# Nanobody changes on a DUF2283 protein

The surface this nanobody covers is mostly β-strand, with hydrophobic and tyrosine side chains set among polar and acidic ones. It belongs to a bacterial DUF2283 domain-containing protein. Nothing here was measured: all structures and binding effects are computational predictions.

Target: MATVTKPSTKTQQIIARVLDIGRQIAQLGNEDIWLSYDREADVLYVNFGNRQKATDTIALNEIGVLLRYQGKKLVGITVLEVSKRVKGEQG

Starting nanobody: EVQLVESGGGLVQAGGSLGLSCSASGLTVSTSVNGWYRQAPGKQREFVARIFTDGSTNYADTVKGRFTISRDNAKNTVYLQMNSLKPEDTAVYYCSSLGNEPGVYWGQGTLVTVSS

Modelled complex:
């Protein structure tokens, strides 16, 4: 038998997460989406469209999110402390 | 070229205090989101403190009430005042800066050792 067709339990769990992530990403809009996670900073960058440069950034400090705009168009979202997001704890 | 240079690290006894500085060039601290992270041996780098462009601040739970981030826009410098230091605070401290574009700028780090 040269083929292995059943992934491990660990791999199956990763696949389930990736499918759920993909579904939610597709719901963000009709533009291409570029994601970059910086593990050392624990920062997620979500970019909409084709490398549009931001001219303004608005900080939503209470939720740890930066909104990046080009004029009035939202071109990206920066999520701070991604892995440490606290639901119900005071920061 | 963006450069962030930390200074002020050293050896301090538990319960003591230490002030760190981060001098920036090639970017403007008043229009950047600036912060401090730390990395203890064998551990991942972790968030410590952040100061947003509007001057508001955020802290990791482990340092809240003991550490204070601040900045001097005229000197283009960010500070971390660390009080009531514990051995658990021993780490290399890195300053960071986030601009309008994706990406994080890092300094080279400054070592803080807290002896018991």
């Amino acid at each position: 038998m040269a083929t292995v067709t059943k992934p491990s339990t660990k791999t199956q769990q990763i696949i389930a997460r990736v499918l759920d992530i993909g579904r939610q990403i597709a719901q963000l809009g009709n533009e291409d989406i570029w994601l970059s996670y910086d593990r050392e900073a624990d920062v997620l960058y979500v970019n909409f469209g084709n490398r549009q440069k931001a001219t303004d950034t608005i900080a939503l400090n209470e939720i740890g999110v930066l909104l990046r705009y080009q004029g009035k168009k939202l071109v990206g979202i920066t999520v701070l402390e991604v892995s440490k997001r606290v639901k119900g704890e005071q920061g | 070229e963006v450069q962030l240079v930390e200074s002020g690290g050293g050896l301090v006894q538990a319960g003591g205090s230490l002030g760190l500085s981060c001098s920036a060039s090639g970017l403007t601290v008043s229009t950047s989101v600036n912060g401090w992270y730390r990395q203890a041996p064998g551990k991942q780098r972790e968030f410590v403190a952040r100061i947003f462009t509007d001057g508001s601040t955020n802290y990791a739970d482990t340092v809240k009430g003991r550490f204070t981030i601040s900045r001097d826009n005229a000197k283009n410098t960010v500070y971390l005042q660390m009080n009531s230091l514990k051995p658990e605070d021993t780490a290399v401290y890195y300053c960071s800066s986030l601009g309008n574009e994706p990406g994080v700028y890092w300094g080279q780090g400054t070592l803080v050792t807290v002896s018991s």

Numbering is sequential along each chain, rather than by an antibody scheme. Every change is in the binder, and each candidate is compared with the template, the best design so far.

## N100S and G103D

What do serine and aspartate do in CDR3? The pair is computed to be unfavorable. In the template, binder N100 hydrogen-bonds to target T57, and the G103 backbone to target Y45. The candidate has no reliable pose, so any disruption of these bonds is conjecture.

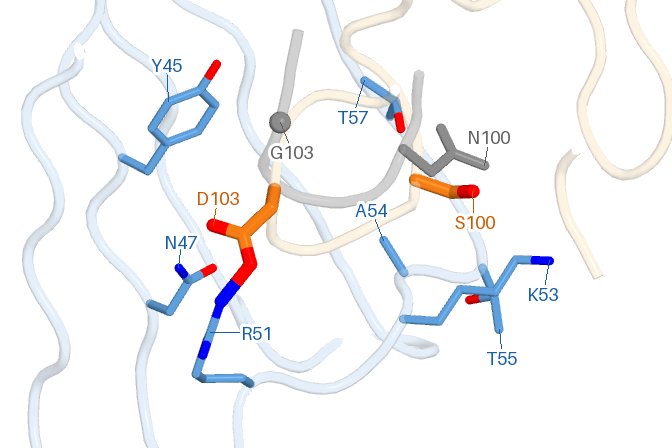
N100S and G103D near target Y45 and T57, with old side chains gray, new ones orange and target residues blue. Only one of the repeated predictions is pictured each time, with dashes for its possible hydrogen bonds; the text follows the consensus of the predictions, so the two can differ.

## R50S and L98G

Can CDR2 and CDR3 each take a smaller residue? The computed effect is unfavorable. Binder R50 lies against target L80 and forms a salt bridge with E81, while L98 only grazes target Y45 and L80. No dependable pose emerges, perhaps because both changes remove bulk around that leucine.

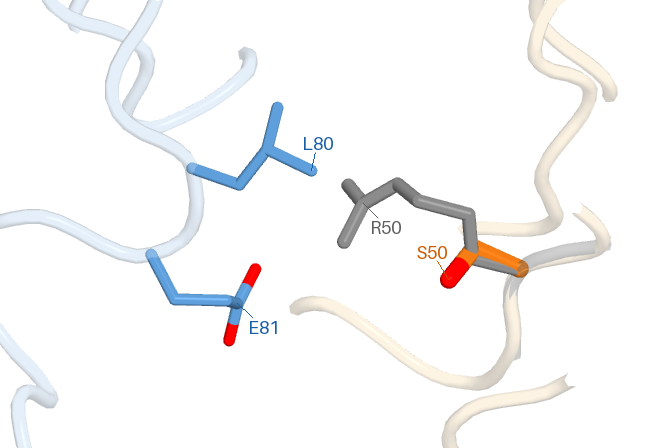
R50S near target L80 and E81, with the variant laid onto the template's pose.

## F52H and S56A

How do histidine and alanine fare in CDR2? Together they are computed to be unfavorable. Binder F52 covers target A59, N61, L66 and L80, and S56 hydrogen-bonds to N61. The new pose is uncertain, but histidine is more polar than phenylalanine, and alanine lacks serine's hydroxyl.

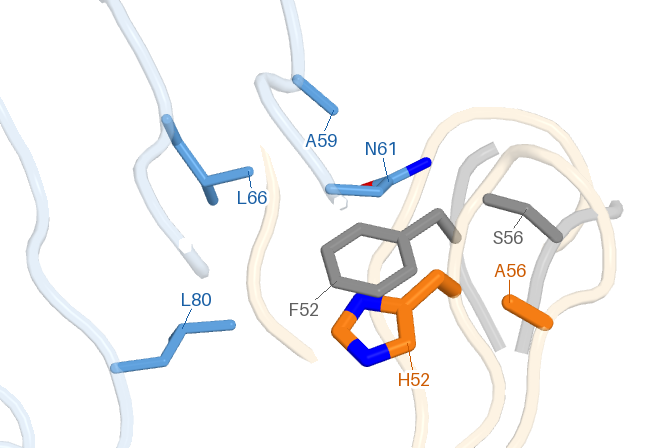
F52H and S56A near target A59, N61, L66 and L80.

## F52Y and N58R

What about tyrosine and arginine in CDR2? The computed effect is roughly neutral, and the template stays. Binder Y52 keeps target N61 and L80 but loses A59 and L66. R58 forms a salt bridge with target E81, where asparagine had no steady partner. Gains and losses may cancel.

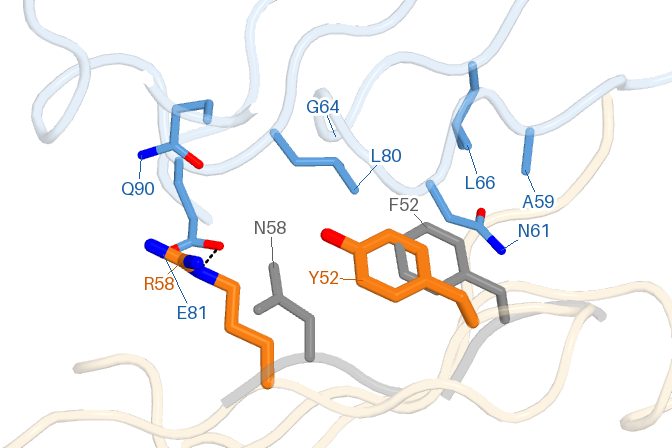
F52Y and N58R near target N61, L66, L80 and E81.

## N58R and G103A

Suppose that arginine comes with alanine in CDR3 instead? This combination is computed to be favorable, and both changes enter the template. Binder R58 again pairs with target E81 and also hydrogen-bonds to the G91 backbone. A103 keeps glycine's backbone bond to target Y45.

CDR2 contacts shift: F52 leaves target A59 and L66, and S56 loses its bond to N61, while binder T53 and D54 engage N61. Charge pairing plausibly helps, though neither change is tested alone.

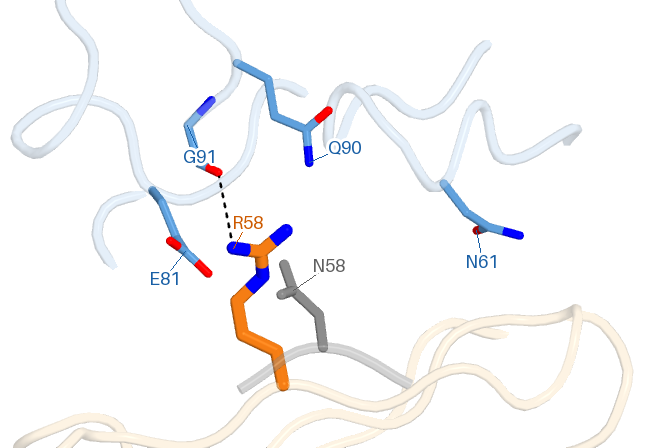
N58R near target N61, E81 and G91.

## V33L and N100P

Does leucine in CDR1 go with proline in CDR3? The pair is computed to be strongly unfavorable, and no convincing pose results. Binder V33 rests on target L66. N100 now lies along target A54 to D56 and hydrogen-bonds to T55 and T57. Proline has no backbone NH and restricts the loop, which may suit this strand poorly.

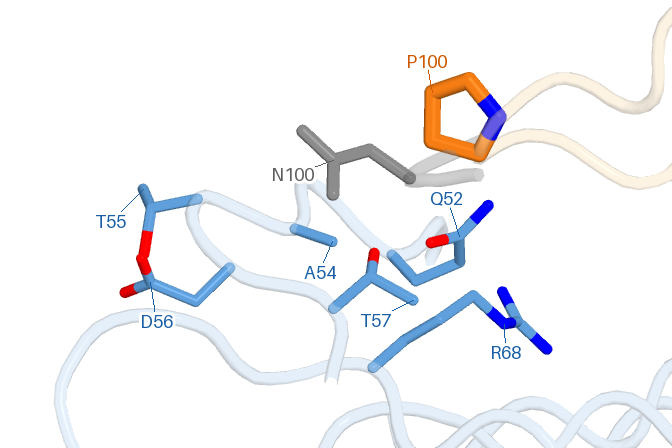
N100P near target A54, T55, D56 and T57.

## F52L and T53I

What follows from adjacent aliphatic residues in CDR2? The computed result is very unfavorable. Binder F52 contacts target N61 and L80, while T53 touches A59 and hydrogen-bonds to N61. Losing the ring or the hydroxyl could matter, but the pose is too uncertain to tell.

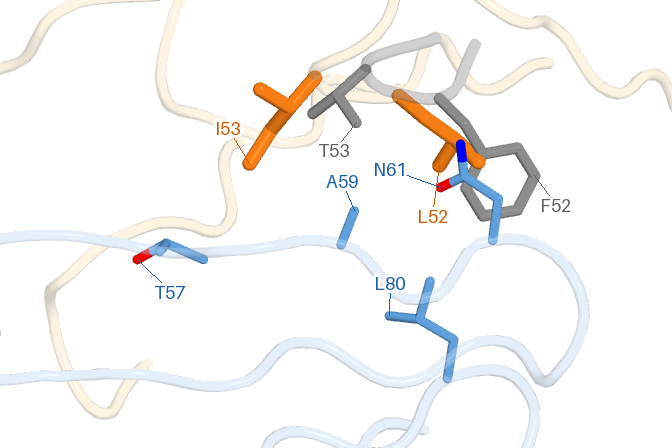
F52L and T53I near target A59, N61 and L80.

## N100S and P102Y

How does serine at 100 fare beside tyrosine at 102? This candidate is computed to be highly unfavorable and lacks a reliable pose. Serine may not reach asparagine's partners on the target strand, and replacing binder P102, which sits against target Y45, could loosen CDR3.

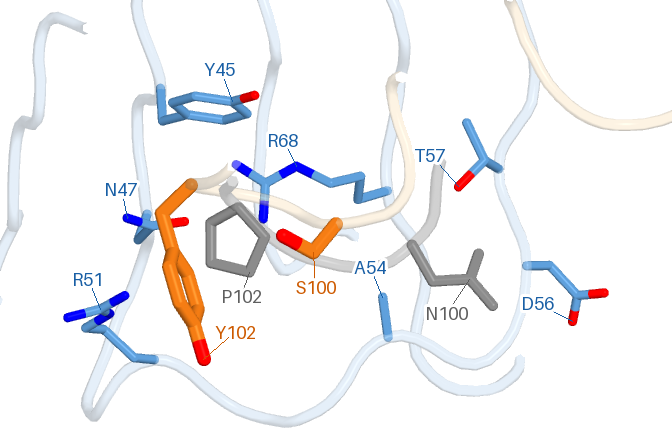
N100S and P102Y near target Y45 and T57, with the variant laid onto the template's pose.

## R58K and N100W

Can lysine serve in CDR2 alongside tryptophan in CDR3? The computed outcome is markedly unfavorable, with the pose unresolved. Lysine keeps the charge facing target E81 but lacks arginine's broad hydrogen-bonding group. Tryptophan may be too bulky for asparagine's place along target A54 to T57.

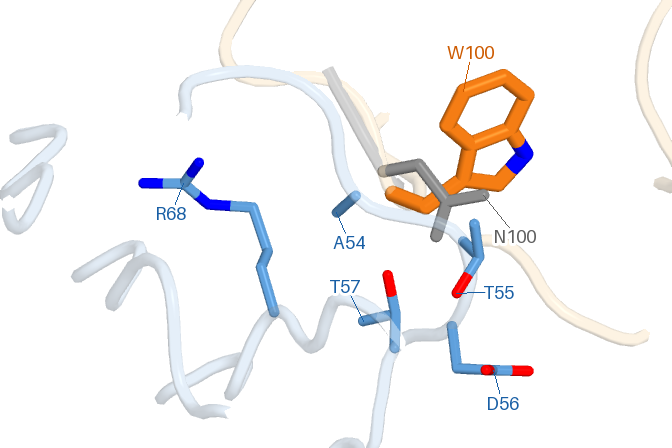
N100W near target A54, T55, D56 and T57.

## N100D and P102L

What if CDR3 takes aspartate and leucine? These changes are computed to be strongly unfavorable. No pose is trustworthy, but aspartate would put negative charge near target D56, and leucine gives up the rigid proline ring beside target Y45.

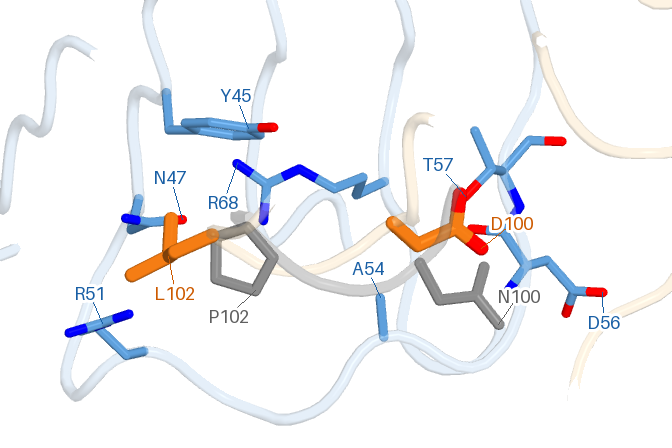
N100D and P102L near target Y45 and D56, with the variant laid onto the template's pose.

## R50Y and L98W

How do aromatic residues fare at 50 and 98? They are computed to be favorable together, and both carry forward. Binder Y50 trades arginine's salt bridge for packing against target L80 and E81. W98 keeps leucine's contacts with target V43 and L80, and adds packing and a hydrogen bond with Y45.

Binder P102 reaches target N47, while A103 loses its bond to Y45. The rings may cover this hydrophobic patch more fully, with binder R58 still supplying a charge for target E81.

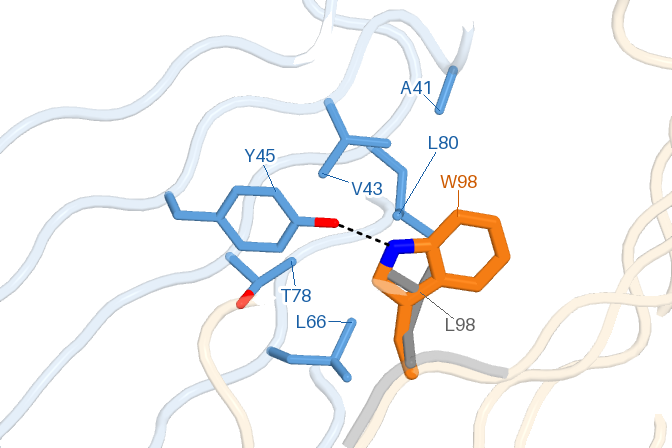
L98W near target V43, Y45, L66 and L80.

## Y50R and R58L

Can CDR2's arginine move from 58 back to 50, leaving leucine behind? The move is computed to be very unfavorable and yields no settled pose. It removes both the tyrosine against target L80 and the existing salt bridge to E81. Arginine at 50 apparently cannot compensate.

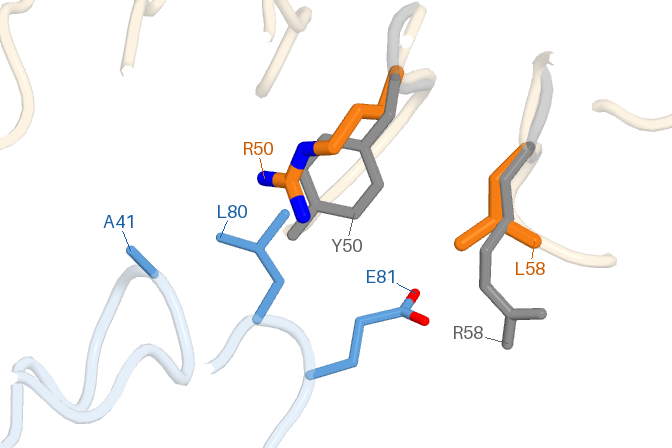
R58L and Y50R near target L80 and E81, with the variant laid onto the template's pose.

## Y50I and P102W

What happens with isoleucine at 50 and tryptophan at 102? The computed effect is sharply unfavorable, and the pose is in doubt. Isoleucine may not span target L80 and E81 as tyrosine does. Tryptophan could crowd target Y45 and N47, where proline fits.

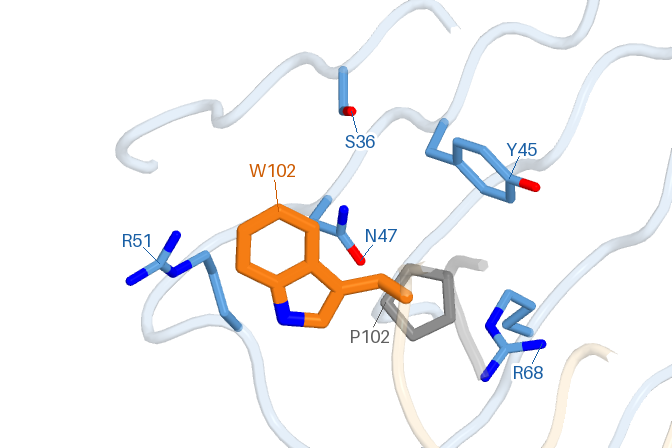
P102W near target Y45, N47 and R68.

## D54E and A103V

Do slightly larger residues suit CDR2 and CDR3? This pair is computed to be strongly unfavorable. Binder D54 rests against target N61, whereas E54 only brushes A59 and N61. Valine, like alanine, hardly meets target Y45, and binder N100 loses its backbone bond to target T57. These modest shifts do not fully explain the large effect.

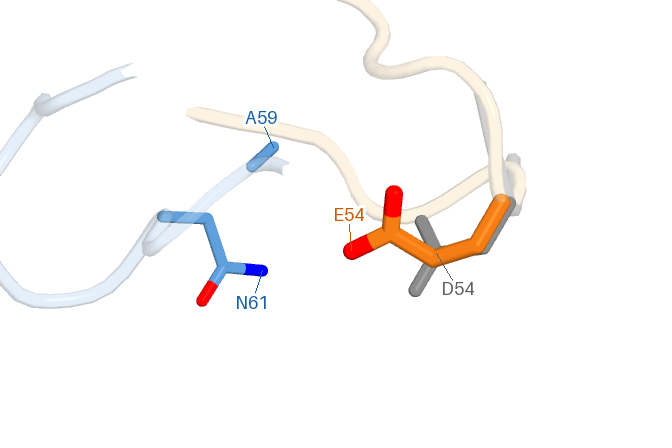
D54E near target A59 and N61, with the old binder laid onto the new pose.

## V33H and N100L

How does histidine in CDR1 combine with leucine in CDR3? The candidate is computed to be favorable and becomes the template. Binder H33 keeps valine's contact with target L66, extends over T57, I58 and A59, and hydrogen-bonds to T57. L100 lies along target A54 to T57 without asparagine's hydrogen bonds.

Binder F52 regains target A59 and L66, and S56 its bond to N61, while Y50 loses target E81 and W98 loses V43. Histidine may take over the polar role at target T57, freeing position 100 for packing, but their separate effects are unknown.

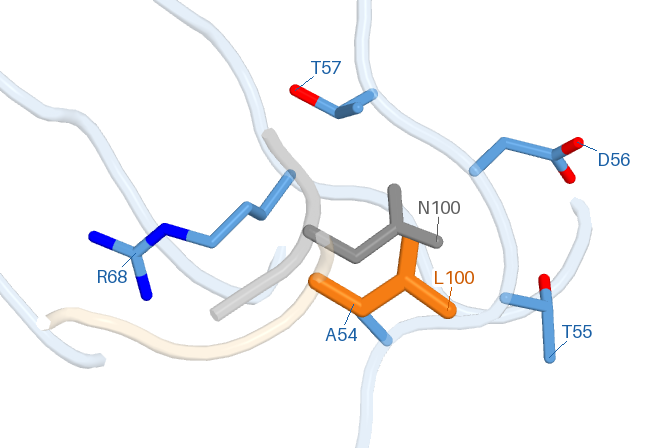
N100L near target A54, T55, D56 and T57.

## L100T and E101D

What do two shorter side chains do in CDR3? Their computed effect is heavily unfavorable. Binder T100 gains a hydrogen bond to the target A54 backbone but loses leucine's contact with T57. D101, like glutamate, scarcely reaches target R68. Binder H33 stops packing against target T57 and I58, and R58 loses a bond to N61, so the new bond seems a poor trade.

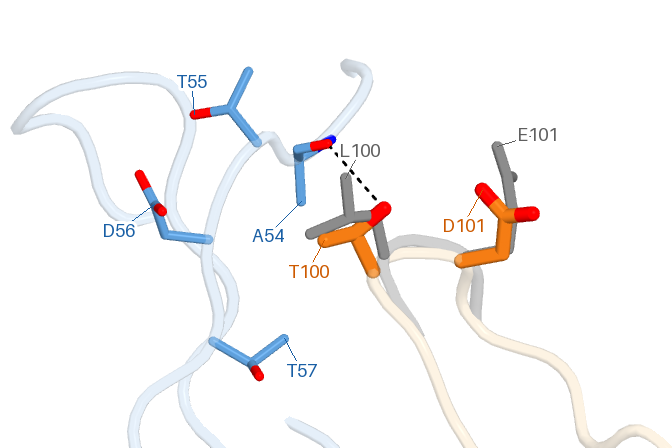
L100T and E101D near target A54, T55, D56 and T57.

## P102S and A103R

Can CDR3 accommodate serine followed by arginine? The changes are computed to be strongly unfavorable. Binder P102 contacts target Y45, N47 and R68; serine keeps Y45 and hydrogen-bonds to N47 but loses R68. R103 adds little, only skimming target Y45 as alanine does. Binder H33 loses target I58, and R58 its bond to N61, hinting that the loop's shape affects distant contacts.

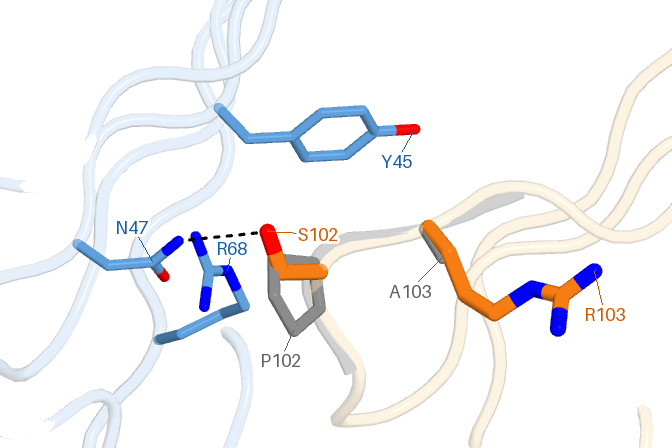
P102S and A103R near target Y45, N47 and R68.

## What this target wants

The best design carries V33H, R50Y, N58R, L98W, N100L and G103A. It is computed to be far more favorable than the start, with a confidently modelled interface.

Final nanobody: EVQLVESGGGLVQAGGSLGLSCSASGLTVSTSHNGWYRQAPGKQREFVAYIFTDGSTRYADTVKGRFTISRDNAKNTVYLQMNSLKPEDTAVYYCSSWGLEPAVYWGQGTLVTVSS

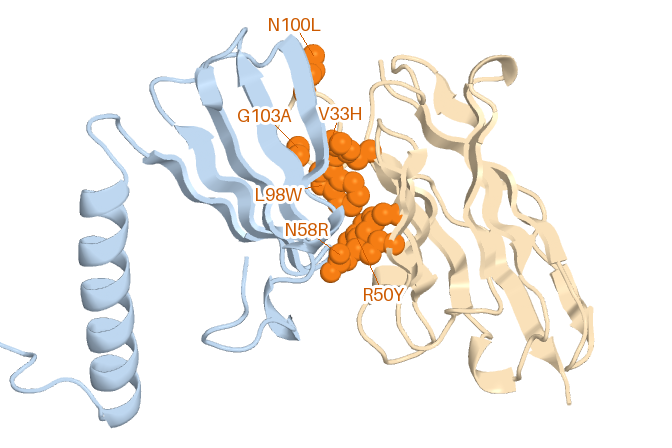
The final complex, with the target pale blue, the binder pale orange and side chains differing from the start as orange spheres.

The predictions favor aromatic cover for the target's hydrophobic strands: binder Y50 on L80, F52 across A59, L66 and L80, and W98 on Y45 and L66. They favor histidine at 33 with leucine at 100, packing along target A54 to A59 while histidine hydrogen-bonds to T57. At the polar margin, binder R58 pairs with target E81 and joins S56 in bonding to target N61. The unchanged framework holds target E40 through binder R45, and A41 through Y37 and W106.

The predictions also favor keeping proline at 102 and a small residue at 103. They argue against bulk or charge at those positions, against losing the ring at 50 or the arginine at 58, and against histidine or leucine at 52. Because every change comes paired with another, these preferences are firmer for combinations than for single residues.